Researcher: The target is a cyclophilin TM1367-like domain-containing protein from Chloroflexota.

Target sequence: MGETKVRFTIDQVTLEGDMNSTELAQHVLKLLPINSNIQTWGDELYFPITSCGETTDISVETVNKGDIAYWPPGNSVCLFWGPTPISEEGEIRPASPVTVIGKVEGDATMLSNVKNGKSITVDLIRDY

Starting nanobody, numbered sequentially along the chain: QVQLQESGGGLVQTGGSLRLSCKASGRTDNLLQMAWSRQAPGKQREFVASILLYSGYTYYSGSVKGRFTVSRDNAKETVYLQMNDLKPEDSAVYYCAAADNLLGLANIDYYDYWGRGTQVTVSS

Here is the predicted structure of the unmutated complex.
């Protein structure tokens, strides 16, 4: 369950996400709408955003399928739907520690066919 | 752009050790991984070792695993290759490489920036 919903659009693929209450999630929400380009890395995509600055949010070394995360080295938001090239069996491991900032609704494996370099937009979904 | 400068090559006896350095300069804040390759006369350039700059994960070719160690400095602008138990077949020009993507790992075709190399010669 999320308090604030966003929409990710890559070509004709759309996914909704629920953003959590982390400082980084709130910083990302202030940047919406976002227009960027994705890079893929195993069963992960990531795209750069405008800098979020420093936070006190906790970083993790592994994530779960469907997690939305912020990755500081690339100043990027990440979406995960499966293992990365450095993942061991049974885990999803980012290139370095990330902060989980939300979760994709539904089946994140819809992203399995998106191509490196494609544009992505992120929009706020207003709820009345 | 990124410029890479290798140093530390030289002549060493079989069984000896040598440490190479590679300094990255220019627009280095986007670099995500760095690697070492080598090329002996008459041979194709081959992967030696790589490191993901922000996690420290390392990859090694089978021919050097257990003898060579790749590492990085705290600023992630210099990588090192510690070469121990050197053998005559390790003689080559060693090249530093870097990428601002995560695709490279052990595949040298995905590294976009290359140094000019440093010679390592291992004598009998």
């Amino acid at each position: 369950m999320g308090e604030t919903k966003v929409r990710f659009t890559i070509d004709q693929v759309t996914l909704e996400g629920d953003m959590n209450s982390t400082e980084l999630a709130q910083h990302v929400l202030k940047l919406l709408p976002i227009n960027s380009n994705i890079q893929t890395w195993g069963d992960e995509l990531y795209f750069p955003i405008t800098s979020c600055g420093e936070t006190t949010d906790i970083s993790v070394e592994t994530v779960n399928k469907g997690d939305i995360a912020y990755w500081p080295p690339g100043n990027s938001v990440c979406l995960f739907w499966g293992p990365t090239p450095i993942s061991e069996e049974g885990e999803i491991r980012p290139a370095s520690p990330v902060t989980v900032i939300g979760k994709v609704e539904g089946d994140a494996t819809m992203l399995s066919n998106v191509k490196n370099g494609k544009s992505i937009t992120v929009d706020l979904i207003r709820d009345y | 752009q990124v410029q890479l400068q290798e140093s530390g090559g030289g002549l060493v006896q079989t069984g000896g050790s040598l440490r190479l350095s590679c300094k990255a300069s220019g627009r280095t804040d986007n670099l995500l991984q760095m690697a070492w390759s080598r090329q002996a006369p008459g041979k194709q350039r081959e992967f030696v070792a790589s490191i993901l700059l922000y996690s420290g994960y390392t990859y090694y070719s089978g021919s050097v695993k257990g003898r060579f160690t790749v590492s990085r400095d705290n600023a992630k602008e210099t990588v090192y290759l510690q070469m121990n138990d050197l053998k005559p077949e390790d003689s080559a020009v060693y090249y530093c490489a870097a990428a601002d993507n995560l695709l490279g790992l052990a595949n040298i075709d995905y590294y976009d920036y290359w140094g000019r190399g440093t010679q390592v010669t291992v004598s009998s």

Modeller: Every structure and binding outcome here is predicted, and none is measured.

Researcher: Before I order the binder with Y59D and N101R, do they hurt binding?

Modeller: No, they are predicted to help greatly, and this becomes the template for further replacements. The starting design has no reliable pose, whereas now R101 in CDR3 grazes target Q39 and Y46, and D59 in CDR2 makes no lasting contact. Such light contact doesn't explain the gain, and neither replacement can be credited alone.

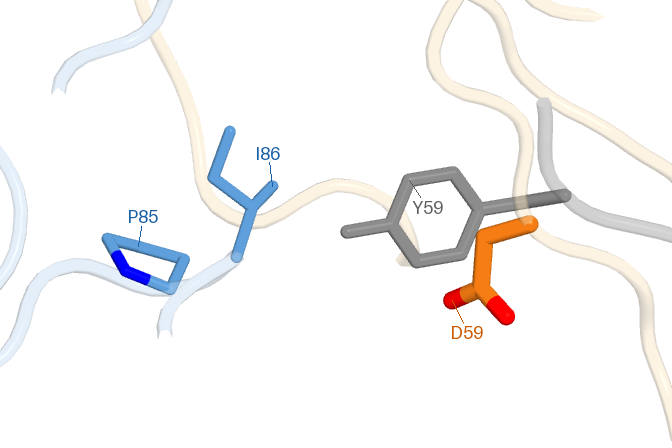
Y59D is shown with the old side chain gray, the new one orange, and target P85 and I86 blue. Only one of the repeated predictions is pictured each time, with dashes for its possible hydrogen bonds; the discussion ignores those that don't recur across predictions.

Researcher: Say we engineer in R101K and L102V. Gain, loss, or no real change?

Modeller: A large predicted loss, so the template stays. Its L102 rests against target W41, Y46, W71 and A95, with a backbone hydrogen bond to Y46. The variant has no convincing pose. Lysine keeps the charge at 101, but valine may be too short for that aromatic patch.

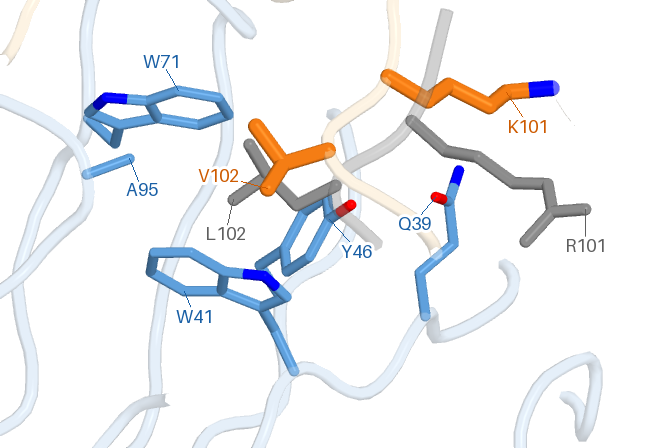
R101K and L102V are shown with target Q39, W41, Y46 and W71.

Researcher: Rate R101L with L102I: helps, hurts, or neutral?

Modeller: Hurts badly, by prediction. The binder can no longer be placed reliably. Position 101 loses its charge beside target Q39, and isoleucine, though leucine's size, branches nearer the backbone and may fit the aromatic patch poorly.

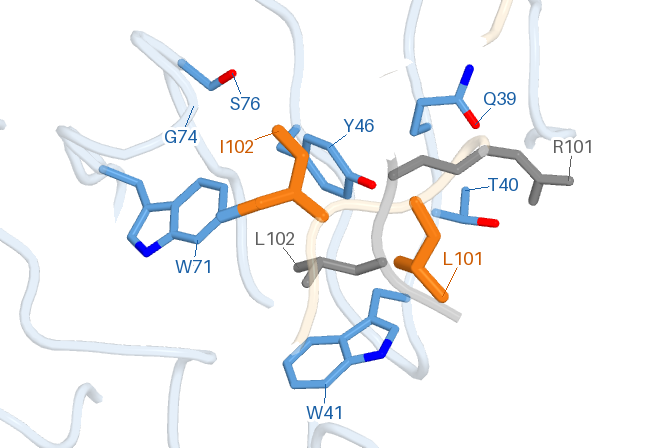
R101L and L102I appear with target Q39, W41, Y46 and W71.

Researcher: After S55F and L102S, does the nanobody bind more or less avidly?

Modeller: Far less avidly, the prediction suggests, with no clear pose. Binder S55 hydrogen-bonds to the backbone of target A95 and sits against S96. Phenylalanine cannot make that side-chain bond, while serine at 102 gives up leucine's hydrophobic surface. Either could be responsible.

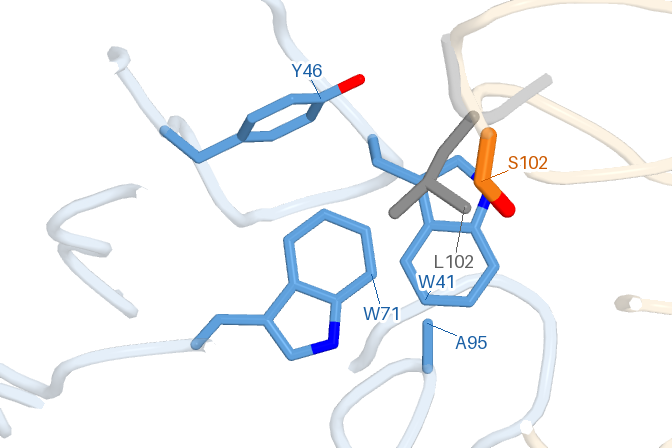
L102S is overlaid on the template's pose, with target W41, Y46, W71 and A95.

Researcher: Would you expect R101N and L105F to destabilise the complex?

Modeller: Yes, it is expected to be much less stable, and no dependable pose remains. Position 101 returns to its starting residue, while L105, which lies against target I86, becomes a larger ring that may not fit. The effects can't be separated.

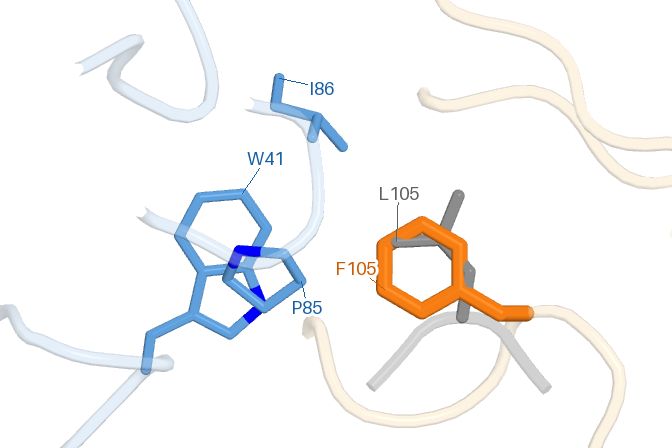
L105F is shown with target W41, P85 and I86.

Researcher: Before I order L52F with Y54W, does the pair hurt binding?

Modeller: Yes, predicted binding suffers greatly. In the template's CDR2, L52 nestles against target W41, I86 and A95, and Y54 meets target P73. Both side chains grow, so crowding may explain why the pose becomes uncertain.

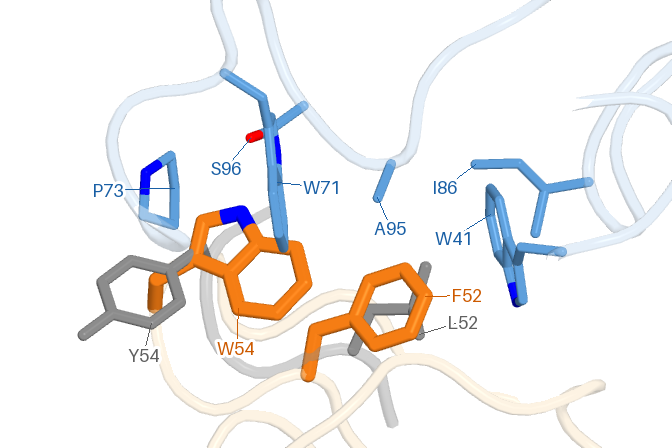
L52F and Y54W appear with target W41, P73, I86 and A95.

Researcher: Say we introduce Y54G and Y57K. Gain, loss, or no change?

Modeller: A large computed loss, without a credible pose. Binder Y54 and Y57 lean on target P73 and I86 respectively. Aromatic rings cover such nonpolar residues well, and glycine and charged lysine are probably poor substitutes.

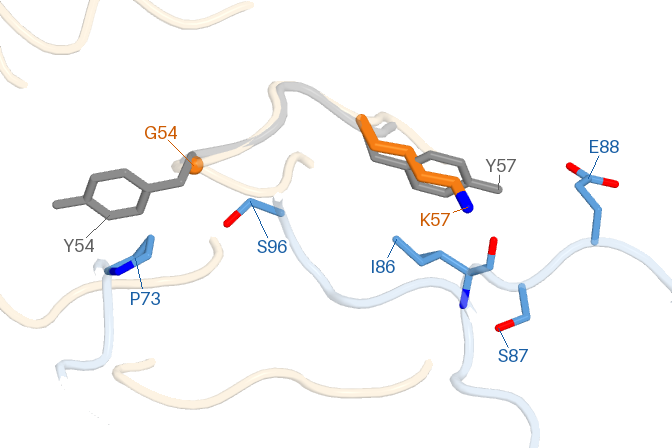
Y54G and Y57K are overlaid on the template's pose, with target P73 and I86.

Researcher: Rate L52K with S55K: helps, hurts, or neutral?

Modeller: Hurts severely in the prediction, which settles on no pose. Lysine at 52 would bring a charge against hydrophobic target W41 and I86, likely at a desolvation cost. At 55 it may be too long for the space beside target A95.

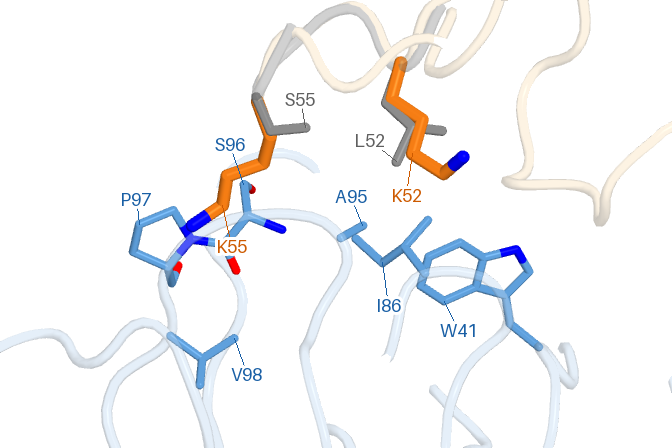
L52K and S55K are overlaid on the template's pose, with target W41, I86, A95 and S96.

Researcher: After S55H and L103I, is binding more or less avid?

Modeller: Much less, as modelled, and the pose is unreliable. Histidine may crowd target A95 and S96. Binder L103 hydrogen-bonds through its backbone to target W41, which isoleucine could also do, though its branching might alter the loop.

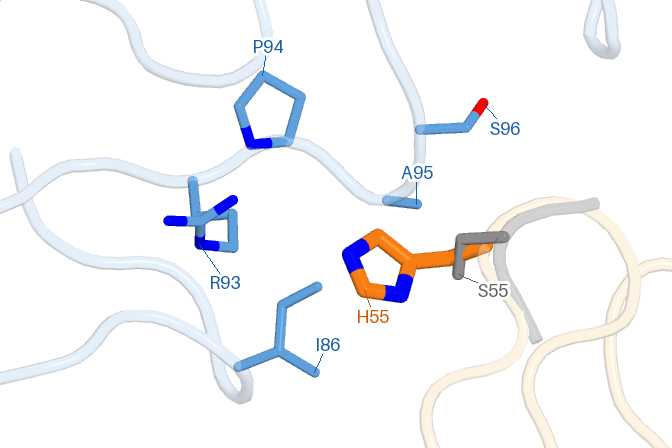
S55H is shown with target P94, A95 and S96.

Researcher: Would you expect S55D and L102I to destabilise the complex?

Modeller: Yes, strong destabilisation is predicted, with no trustworthy pose. Aspartate adds size and charge beside the backbone of target A95, and isoleucine again reshapes the side chain facing the aromatic patch. Neither is tested alone.

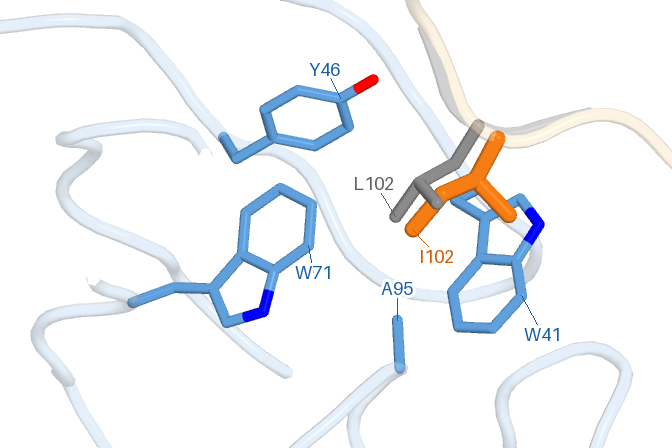
L102I is overlaid on the template's pose, with target W41, Y46, W71 and A95.

Researcher: Before S55L and L102Y go on the order sheet, do they hurt?

Modeller: Yes, modelled binding suffers badly, and the binder's placement is uncertain. Leucine lacks the hydroxyl that serine offers target A95. Tyrosine might seem a natural partner for target W41, Y46 and W71, but may be too large or polar there.

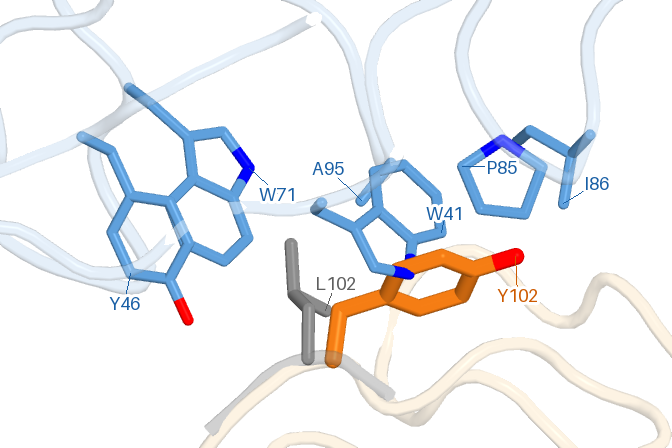
L102Y is overlaid on the template's pose, with target W41, Y46 and W71.

Researcher: Say we make L52P and L102V. Gain, loss, or no change?

Modeller: A large predicted loss, leaving no clear pose. Both leucines touch target W41 and A95, so shortening them probably hollows out the interface. Proline could also distort the backbone of CDR2.

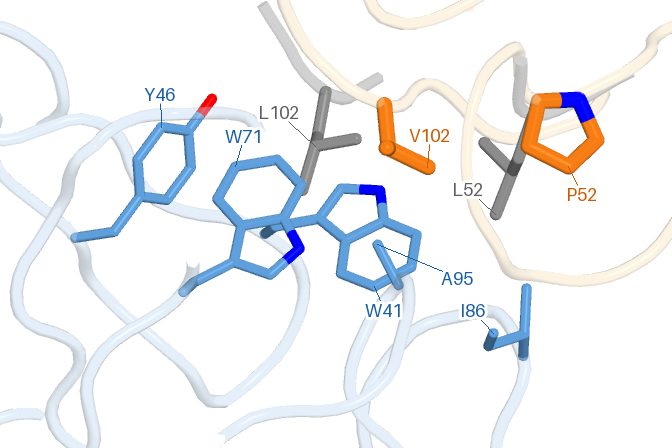
L52P and L102V are overlaid on the template's pose, with target W41, Y46, I86 and A95.

Researcher: Rate A106D with Y110D: helps, hurts, or neutral?

Modeller: Helps, by prediction, and both join the template. Neither CDR3 position holds a steady contact with the target before or after, so contacts don't explain it. An effect on loop shape or overall charge is possible.

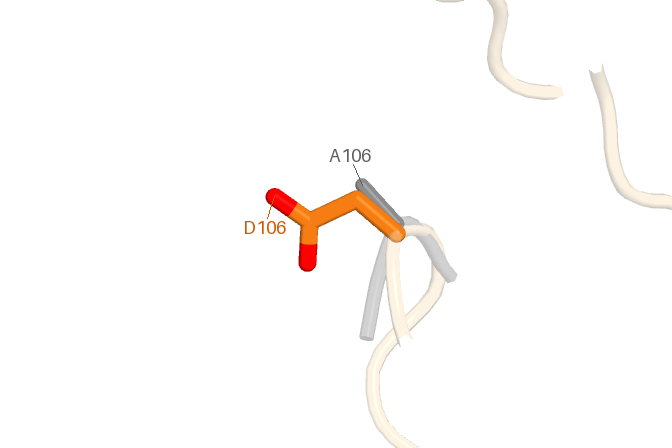
A106D is shown, with no target residue close enough to draw.

Researcher: After D29F and N107T, is binding more or less avid?

Modeller: Far less, as computed, and the pose becomes unreliable. Neither D29 in CDR1 nor N107 in CDR3 consistently touches the target in the template, so contacts offer no explanation. One or both may support the loops' shapes.

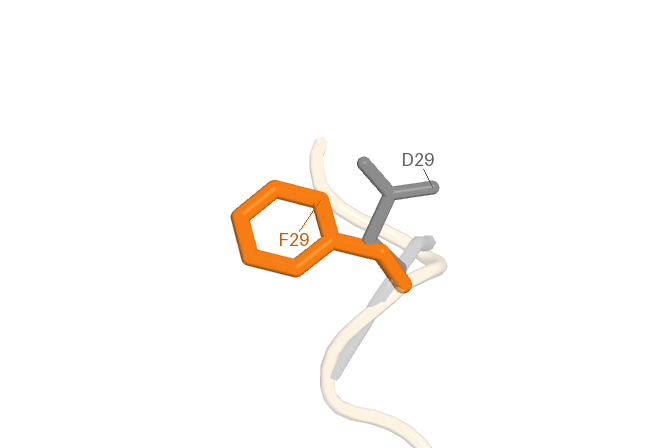
D29F is overlaid on the template's pose, with no target residue close enough to draw.

Researcher: Would you expect L52M and Y54R to destabilise the complex?

Modeller: Yes, the modelled complex is much less stable, with no convincing pose. Methionine is hydrophobic but more flexible than the leucine against target W41 and I86, and arginine replaces the ring on target P73 with a charged chain. Either may loosen the fit.

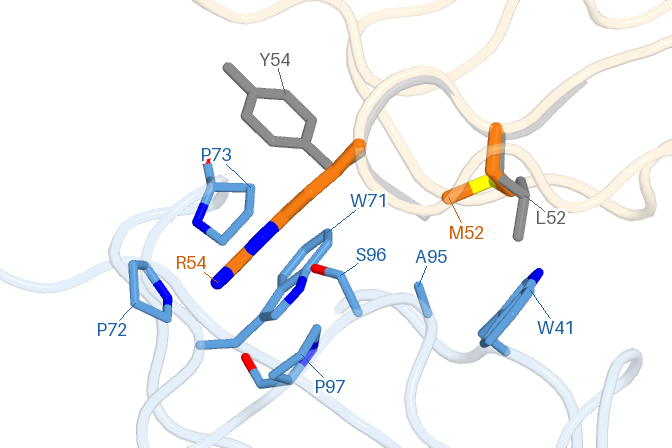
L52M and Y54R are overlaid on the template's pose, with target W41, P73 and A95.

Researcher: Before I order S55G with D59Y, does the pair hurt binding?

Modeller: No, it is predicted to help, and both enter the template. G55 gives up serine's hydrogen bond and only brushes target A95 and S96, so that bond appears dispensable. Since every variant with a larger residue here fares poorly, smallness may matter more. The restored Y59 has no lasting contact, but could still share the credit.

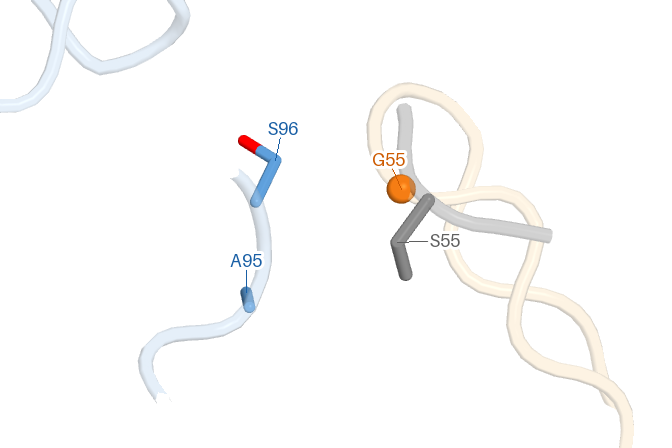
S55G is shown with target A95 and S96.

Researcher: Say we engineer in Y57I and L102V. Gain, loss, or no change?

Modeller: A large predicted loss, with no dependable pose. Both new side chains are hydrophobic, but smaller and branched near the backbone. They may fail to cover target I86 as Y57 does, or to reach the aromatic patch as L102 does.

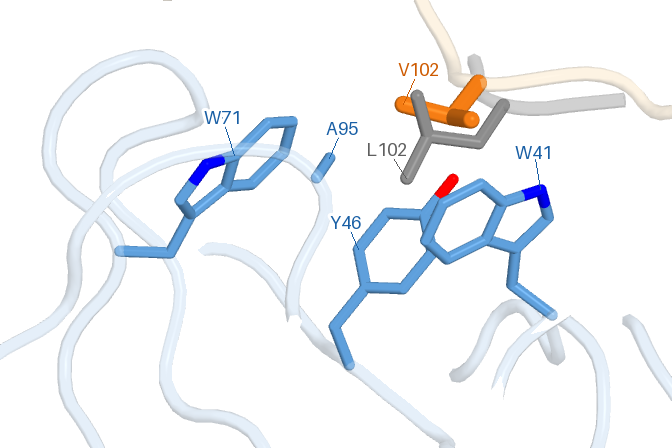
L102V appears with target W41, Y46, W71 and A95.

Researcher: Rate L102F with G104A: helps, hurts, or neutral?

Modeller: Hurts greatly, by prediction. F102 keeps leucine's contacts with target W41, Y46, W71 and A95, including the backbone hydrogen bond. However, A104 loses glycine's light touch on target W41, and binder L32 comes away from target P73. Extra bulk at either position may shift the binder, so keeping local contacts is not enough.

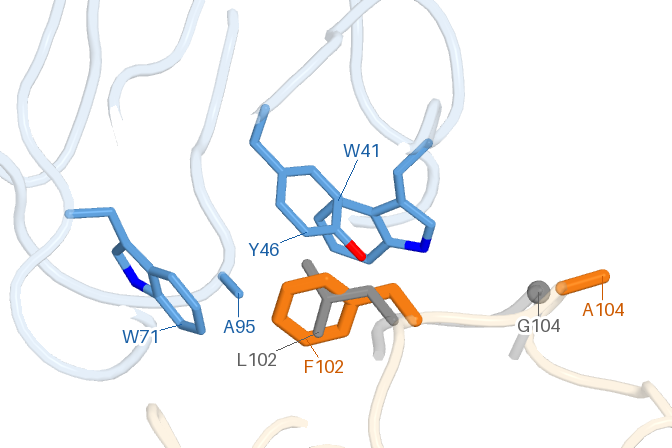
L102F and G104A appear with target W41, Y46, W71 and A95.

Researcher: Which design comes out best overall?

Modeller: The template carrying S55G, N101R, A106D and Y110D, with position 59 back to tyrosine. It is predicted to bind far better than the start, and its interface is modelled with confidence.

Final sequence: QVQLQESGGGLVQTGGSLRLSCKASGRTDNLLQMAWSRQAPGKQREFVASILLYGGYTYYSGSVKGRFTVSRDNAKETVYLQMNDLKPEDSAVYYCAAADRLLGLDNIDDYDYWGRGTQVTVSS

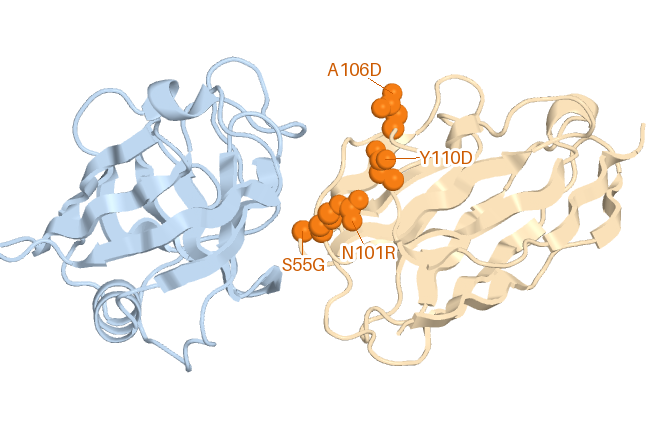
The whole final complex is shown with the target pale blue, the binder pale orange, and side chains that differ from the start as orange spheres.

Researcher: What does this target want from a binder?

Modeller: The predictions favor a closely fitted hydrophobic surface. Binder L102 sits against target W41, Y46, W71 and A95, and binder L52 against W41, I86 and A95. Leucines at 32 and 105 extend that surface, the first onto target W71 and P73, the second onto P85 and I86. Binder tyrosines 54 and 57 cover target P73 and I86, while the backbones of binder L102 and L103 hydrogen-bond to target Y46 and W41 respectively.

They also favor a binder with glycine at 55, arginine at 101 and aspartates at 106 and 110, although these touch the target little or not at all. Because the replacements come in pairs, each single preference is an inference. With that caution, the predictions argue against bulk at 55, losing the tyrosines at 54 and 57, and exchanging the leucines at 52 and 102, even for similar hydrophobic residues. Nor do they support treating binder residues without contacts, such as D29 and N107, as free to change.